The starting design is a 65-residue minibinder directed at the lasso peptide biosynthesis B2 protein from Nocardia.

Target sequence: MKFYAWSNGHVIEFDSDANRYSLVDPESSVQLVRGRPEISTMALRQVLRSPKELLPPIQNLADFLNASCIAARMRKSSIAEQLKVIEKRARRFNPTDIESTGPALTELAAVYQHLRSLRVRQPLCLEDSVAGYQFFRRHTSAVQLVIGVRYPPFRAHAWLEADGVLLNDRKETVETMSEIYRWPR

Starting binder: MSVEEYQKELLRKFKNGEISYQEALEEMKKFLKEKGLSEKEAKHQFRKFQNALIQLQMEMDQYFQ

Predicted structure:
């Protein structure tokens, strides 16, 4: 599958099946670049605090460990294979579960970031975003995995958003990027 | 020296940290200008080099830093 983004007057193509990024000719690709070419991140809010409790709820720890294990196993698979895992998984809420929103969501993001900081091996941003997606999707229907790019020089980055909140990343990092992939749309 | 041979040399230097991304682009641009290629062919070869650098960077990065 092919995805496109504008960055500083260049069109970047991501071919997920080939695991390849490339520059393509803007004039020959005008029909290939659809939807919103310009990316705006000005409304995103980051989470820069420690969680309220030093010890997380047991369920949060269990969810974090499971999510981290899934992502770690897949980290060397192609980007397409990793994205397929999150795309194929249906959201499953227990009918009695309460969705985390607002302050509860930002607290959950603080918990996730704290638990991640305790890992011996720090994940690269795609692994972290796959892990975080598995973790947050158990608590909110709003979580999205985003991949952004920039050129020149070429950079790619992955992060998570939910309801205007950056769950696992900093505004200064993501605001330099142009969105090339988002799931769910 | 052919364009392909010089491209491989610059990619090797970039991979080894001997030159930066910007330096690699400038050196290729200078080389293509000196080869006397048509403007169209020089643009084509430069785009090929840009994409080779992107691919090399992706292989080194192993899914974003």
């Amino acid at each position: 599958m092919k995805f496109y983004a504008w960055s500083n007057g260049h069109v970047i193509e991501f071919d997920s099946d080939a695991n390849r990024y490339s520059l393509v000719d803007p004039e020959s690709s005008v029909q290939l670049v659809r939807g919103r070419p310009e990316i705006s991140t000005m409304a995103l809010r980051q989470v820069l605090r420690s969680p309220k409790e030093l010890l997380p709820p047991i369920q949060n720890l269990a969810d974090f460990l499971n999510a981290s294990c899934i992502a770690a196993r897949m980290r060397k698979s192609s980007i397409a294979e990793q994205l397929k895992v999150i795309e194929k998984r249906a959201r499953r809420f227990n009918p009695t579960d309460i969705e985390s929103t607002g302050p509860a969501l930002t607290e959950l993001a603080a918990v996730y970031q704290h638990l991640r900081s305790l890992r011996v091996r720090q994940p690269l941003c795609l692994e972290d975003s796959v892990a975080g997606y598995q973790f947050f999707r158990r608590h909110t229907s709003a979580v999205q995995l985003v991949i952004g790019v920039r050129y020149p020089p070429f950079r790619a980055h992955a992060w998570l958003e939910a309801d205007g909140v950056l769950l696992n990343d900093r505004k200064e990092t993501v605001e330099t990027m142009s969105e090339i992939y988002r799931w769910p749309r | 020296m052919s364009v392909e041979e010089y491209q491989k040399e610059l990619l090797r230097k970039f991979k080894n940290g001997e030159i930066s991304y910007q330096e690699a682009l400038e050196e290729m641009k200078k080389f293509l200008k000196e080869k006397g290629l048509s403007e169209k062919e020089a643009k084509h070869q430069f785009r090929k080099f840009q994409n080779a650098l992107i691919q090399l960077q992706m292989e080194m990065d192993q899914y974003f830093q």

Every structure and outcome here comes from computation, not measurement.

The binder lays helix 3 across the target's strands. Its R47 and Q50 rest on target L23, Q50 hydrogen-bonds to target Y151, and N51 and Q57 bond to the backbones of target L23 and F154, respectively. Binder I54 sits among target Y21, L23, Y151 and F154, with M58 alongside. From helix 2, binder Y21 meets target Y151 and P153, while the tail residues Y63 and F64 lie around target L126.

## Mutant 1: F14Y+S20T+F64Q

Provided F14Y+S20T+F64Q is present, the binder's predicted grip stays about the same. Binder positions 14 and 20 make no steady contact before or after. F64 lay against a largely nonpolar patch including target I79, L126 and I147, whereas Q64 only grazes target L124. The pose shifts, and binder Q50, Q57 and Y63 lose hydrogen bonds. A new salt bridge from binder D61 to target R155 may compensate. The starting design remains the working design.

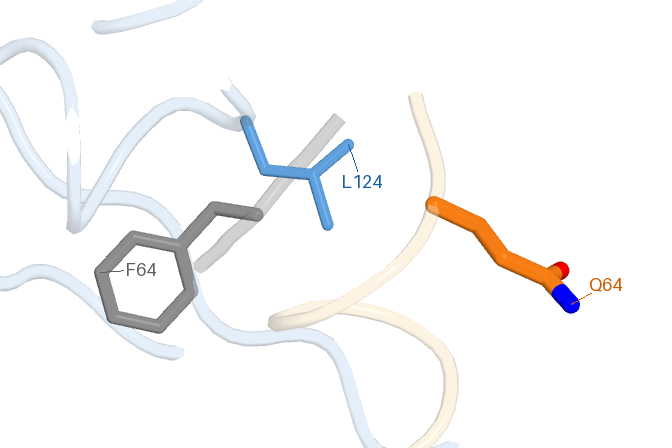
F64Q near target L124, with the old binder laid onto the new pose; the old side chain is gray, the new one orange and target residues blue. Each close-up shows one of several predicted models, with close polar atoms joined by dashes; the text counts only contacts that most of the models share.

## Mutant 2: N51D

The N51D substitution reduces predicted affinity. Aspartate keeps the packing on target S22 and the bond to the L23 backbone, so the contacts do not explain the loss. Placing a charge against the strand may carry a desolvation cost.

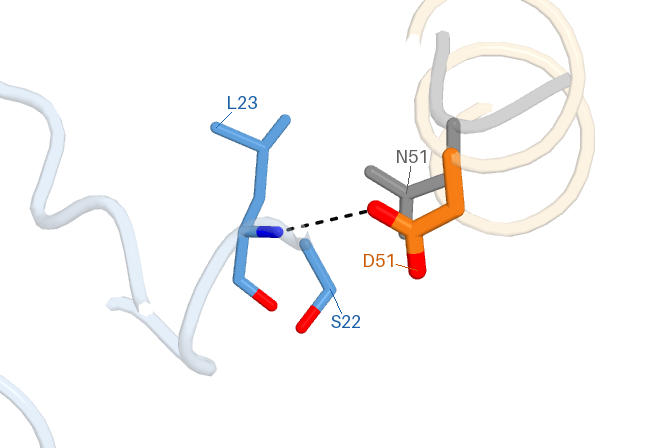
N51D beside target S22 and L23.

## Mutant 3: Y21W

For Y21W, the computed verdict is neutral. The larger ring keeps target Y151 and P153 and also reaches F154. However, binder Q57 and M58 lose their contacts with F154, which may cancel the benefit. The edit is not kept.

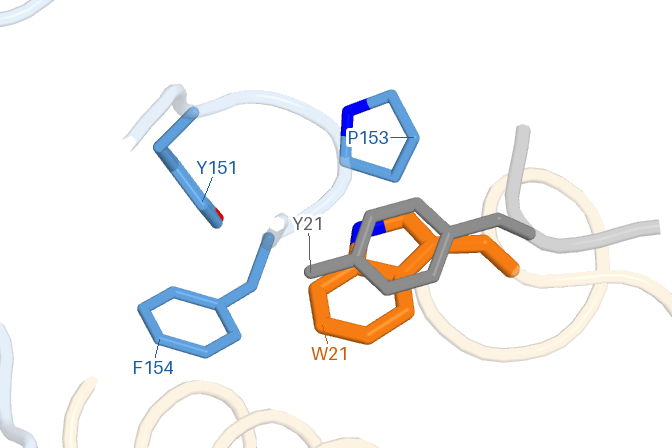
Y21W with target Y151, P153 and F154.

## Mutant 4: N51S+I54T+Y63L

With N51S+I54T+Y63L, predicted binding worsens greatly. No reliable pose emerges. The edits shorten a hydrogen-bonding side chain, put a hydroxyl into the nonpolar center of helix 3's contact face and remove a ring from the tail. Their effects cannot be separated.

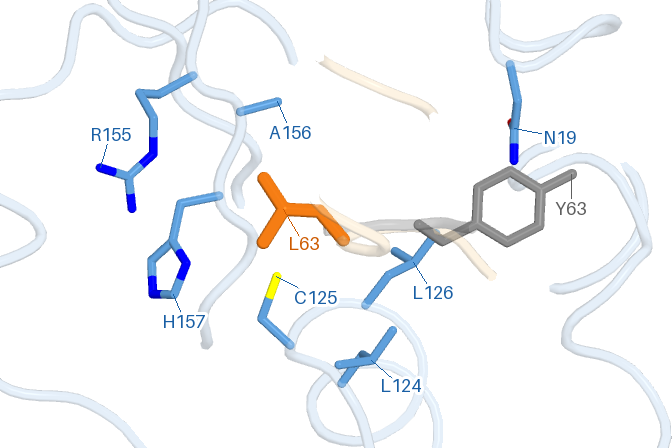
Y63L with target L124, C125, L126 and nearby residues.

## Mutant 5: N51H

With N51H in place, the binder's hold is expected to loosen sharply. The model cannot place this mutant with confidence. A rigid imidazole may fit poorly where asparagine's small amide met the backbone of target L23.

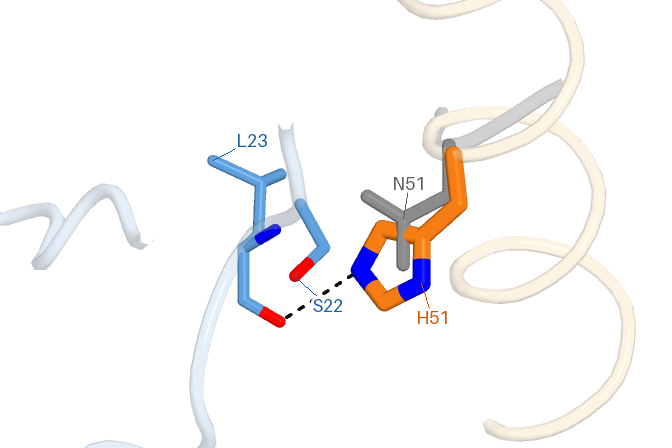
N51H beside target S22 and L23.

## Mutant 6: Q50R

The Q50R substitution greatly reduces predicted affinity. The pose becomes uncertain. Glutamine both packed on target L23 and bonded to Y151, and a longer, charged side chain probably cannot do both in that space.

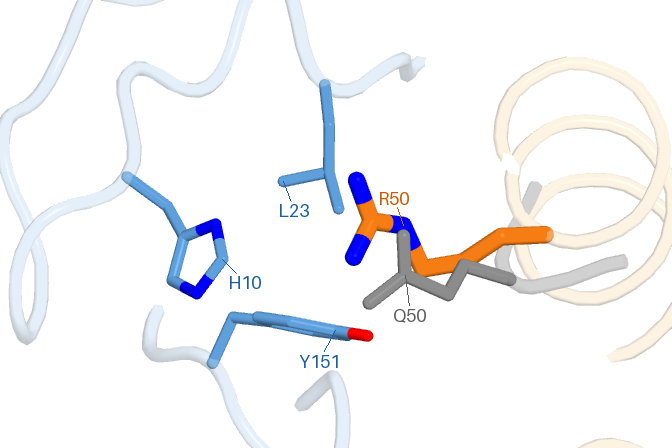
Q50R with target H10, L23 and Y151.

## Mutant 7: F64Y

For F64Y, the computed verdict is a gain. The ring keeps target C125, L126 and A156, gives up I79, I147, H157 and A158, and adds a hydrogen bond to target Y21. Binder Y63 leaves target S77 and S78 and meets F154, which binder M58 no longer touches. The new polar anchor plausibly outweighs the lost contacts. This mutant becomes the working design.

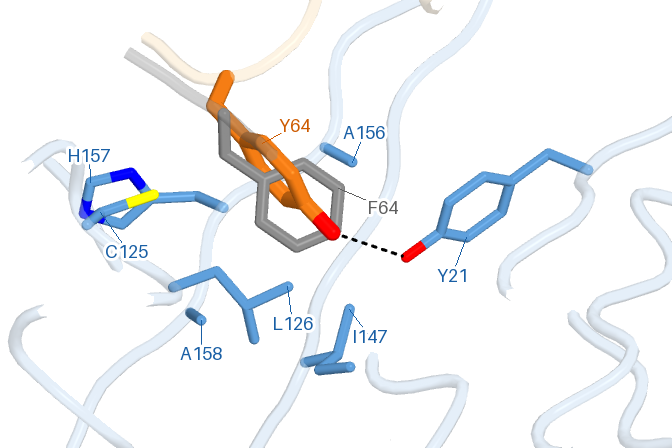
F64Y with target Y21, C125, L126, A156 and their neighbors.

## Mutant 8: Y21W

When Y21W is added to the design carrying Y64, predicted binding worsens. Tryptophan touches target Y151 and P153, just as tyrosine did, and this time does not reach F154. The extra bulk finds no new partner, though the contacts give no clear cause for the decline.

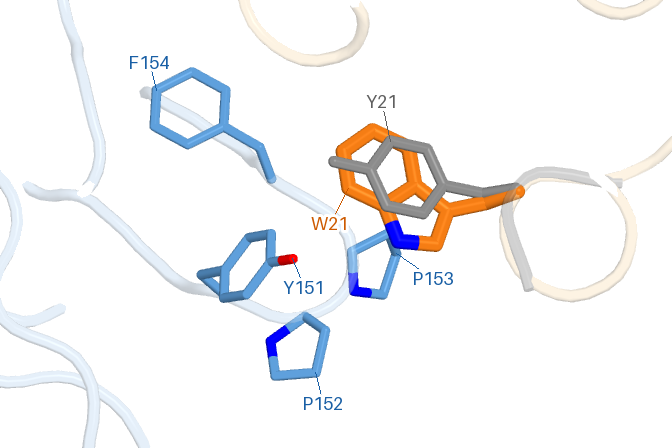
Y21W beside target Y151 through F154.

## Mutant 9: R47L

Provided R47L is present, the binder's hold is predicted to tighten. In the working design, this helix 3 arginine rests on target L23 and bonds to the V24 backbone. Leucine forfeits the bond, keeps L23 and adds contact with target D25. A compact nonpolar side chain may cover L23 at less cost than a flexible, charged one. R47L joins F64Y in the working design.

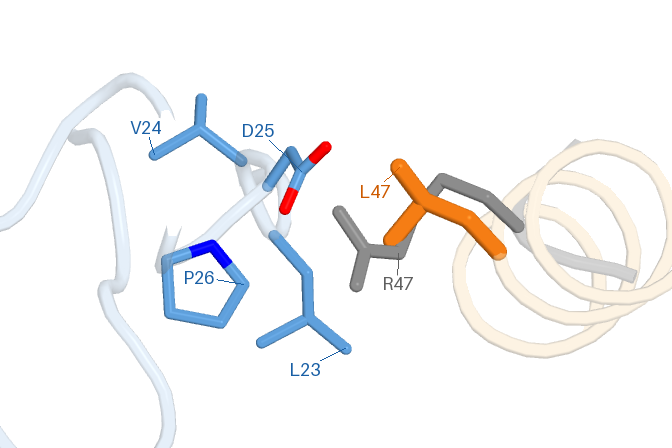
R47L with target L23, V24, D25 and P26.

## Mutant 10: Q57F

The Q57F substitution lowers predicted affinity. Phenylalanine lies against target R155 but cannot make glutamine's hydrogen bond to the F154 backbone. That one packing contact appears to be insufficient repayment.

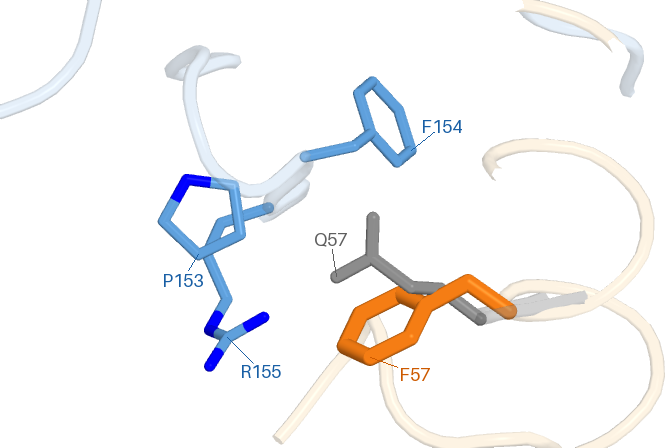
Q57F with target P153, F154 and R155.

## Mutant 11: Q55H+M58A+Y64N

For Q55H+M58A+Y64N, the computed verdict is a loss. H55 drops glutamine's bond to the backbone of target Y21, while A58 still touches that residue and adds F154. N64 leaves target L126 and merely brushes R75, R121 and L124. The pose shifts: binder D61 engages target R155 and A156, but binder L47, N51 and Q57 each lose a contact. No single edit can be blamed.

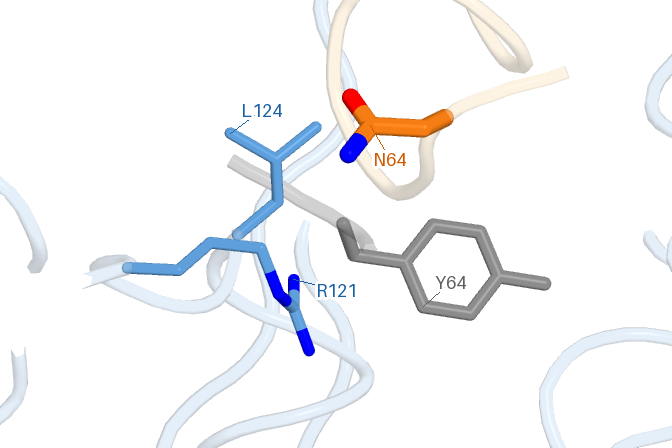
Y64N near target R121 and L124, with the old binder laid onto the new pose.

## Mutant 12: L25I+Q50L+M58W

With L25I+Q50L+M58W, predicted binding falls steeply. There is no dependable pose to inspect. Binder L25 had only skimmed target Y151, leucine at 50 cannot hydrogen-bond to it, and tryptophan at 58 adds bulk where methionine met target Y21. Any of the three could contribute.

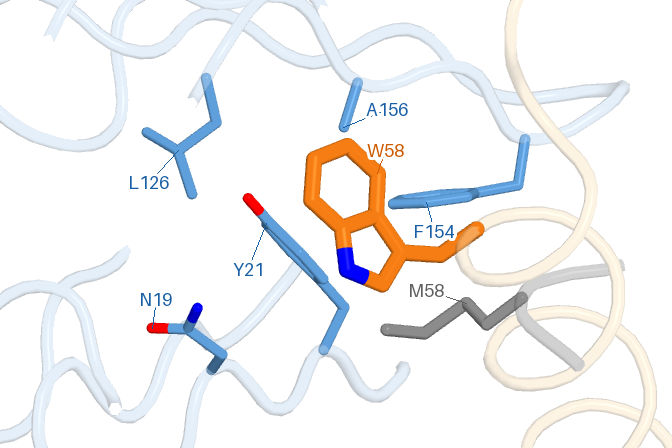
M58W with target N19, Y21, L126, F154 and A156.

## Mutant 13: N51Q

With N51Q in place, the modelled grip loosens. Glutamine retains the bond to the target L23 backbone but loses asparagine's packing on S22 and L23. One extra methylene seems enough to spoil the close fit.

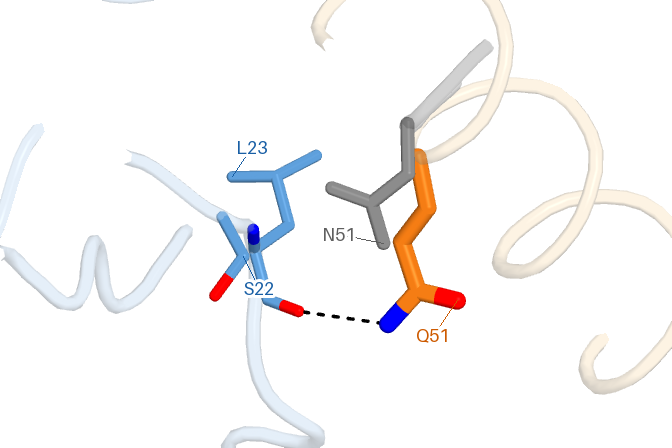
N51Q beside target S22 and L23.

## Mutant 14: Y21W+L25E+Q57Y

The Y21W+L25E+Q57Y combination enhances predicted affinity. On helix 2, W21 adds target F154 to its contacts with Y151 and P153, and E25 turns a glancing touch on Y151 into a hydrogen bond. Y57 trades glutamine's backbone bond for packing on target F154 and R155. Binder Y64 also gains a backbone-to-backbone bond with target C125.

Y21W alone did not help, nor did phenylalanine at 57, so these rings may depend on their neighbors. The credit belongs to the set, and all three edits enter the working design.

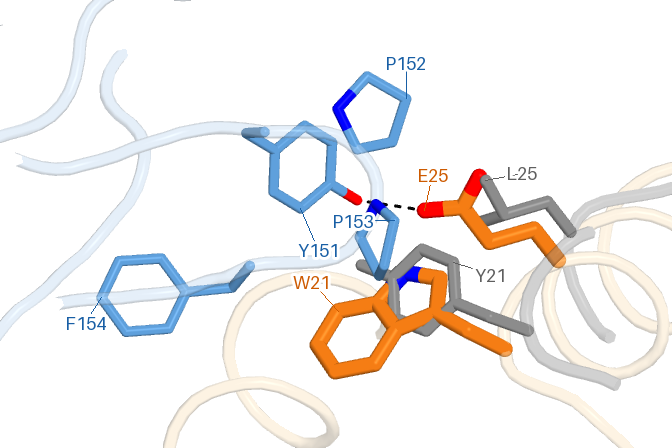
Y21W and L25E beside target Y151 through F154.

## Mutant 15: Q50M

For Q50M, the computed verdict is a large loss. Methionine packs on target L23 and Y151 but lacks glutamine's hydrogen bond. Binder E25 and I54 also lose their contacts with Y151, and Y64 loses its backbone bond to target C125. The amide at 50 may help hold this whole arrangement in place.

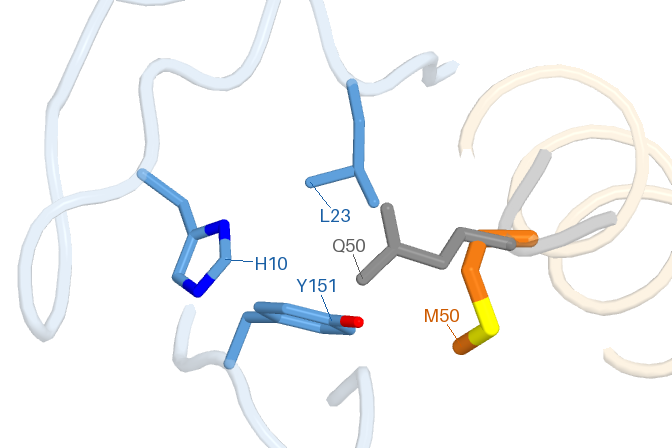
Q50M with target H10, L23 and Y151.

## Mutant 16: E25A

When E25A is introduced, predicted binding worsens greatly. Alanine cannot bond to target Y151 and makes no steady contact. Binder I54 loses target Y21, and the backbone bond from Y64 to target C125 disappears. Glutamate therefore matters in this background, probably through its bond to Y151.

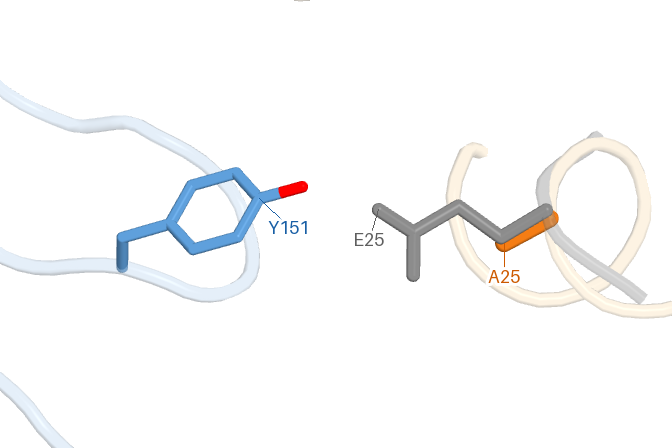
E25A near target Y151.

## What the target wants

The best design is mutant 14, which carries Y21W+L25E+R47L+Q57Y+F64Y. It has a confidently modelled interface and is predicted to bind far better than the starting design.

Final binder: MSVEEYQKELLRKFKNGEISWQEAEEEMKKFLKEKGLSEKEAKHQFLKFQNALIQLYMEMDQYYQ

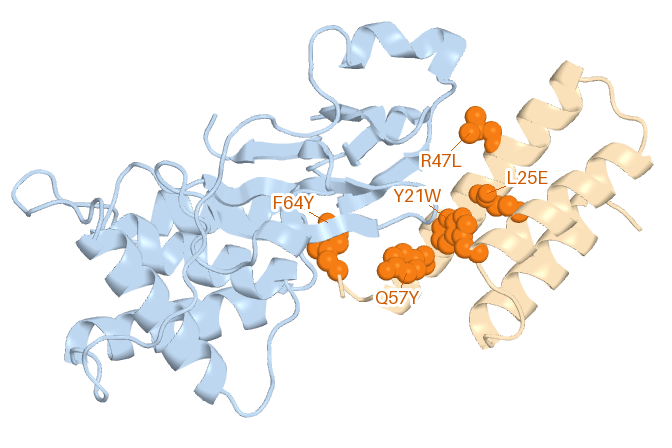
The whole final complex, with the target pale blue, the binder pale orange and side chains that differ from the start as orange spheres.

The predictions favor closely fitted polar side chains around a nonpolar center. Binder Q50 and E25 both hydrogen-bond to target Y151, and N51 packs against the target strand while bonding to the L23 backbone. Leucine is preferred to arginine at 47, over target L23. I54 and M58 pack on target Y21 and F154, although neither was varied alone.

Rings at binder positions 21 and 57 cover the target loop around F154, but W21 and Y57 are supported only together with E25. In the tail, tyrosine is preferred to phenylalanine at 64, where it packs on target C125 and L126 and bonds to target Y21.

The predictions argue against arginine or methionine at 50, charge or extra size at 51, alanine at 25 and phenylalanine alone at 57. Both mutants with a small polar residue at 64 shift the pose without a predicted gain, though each carries other edits.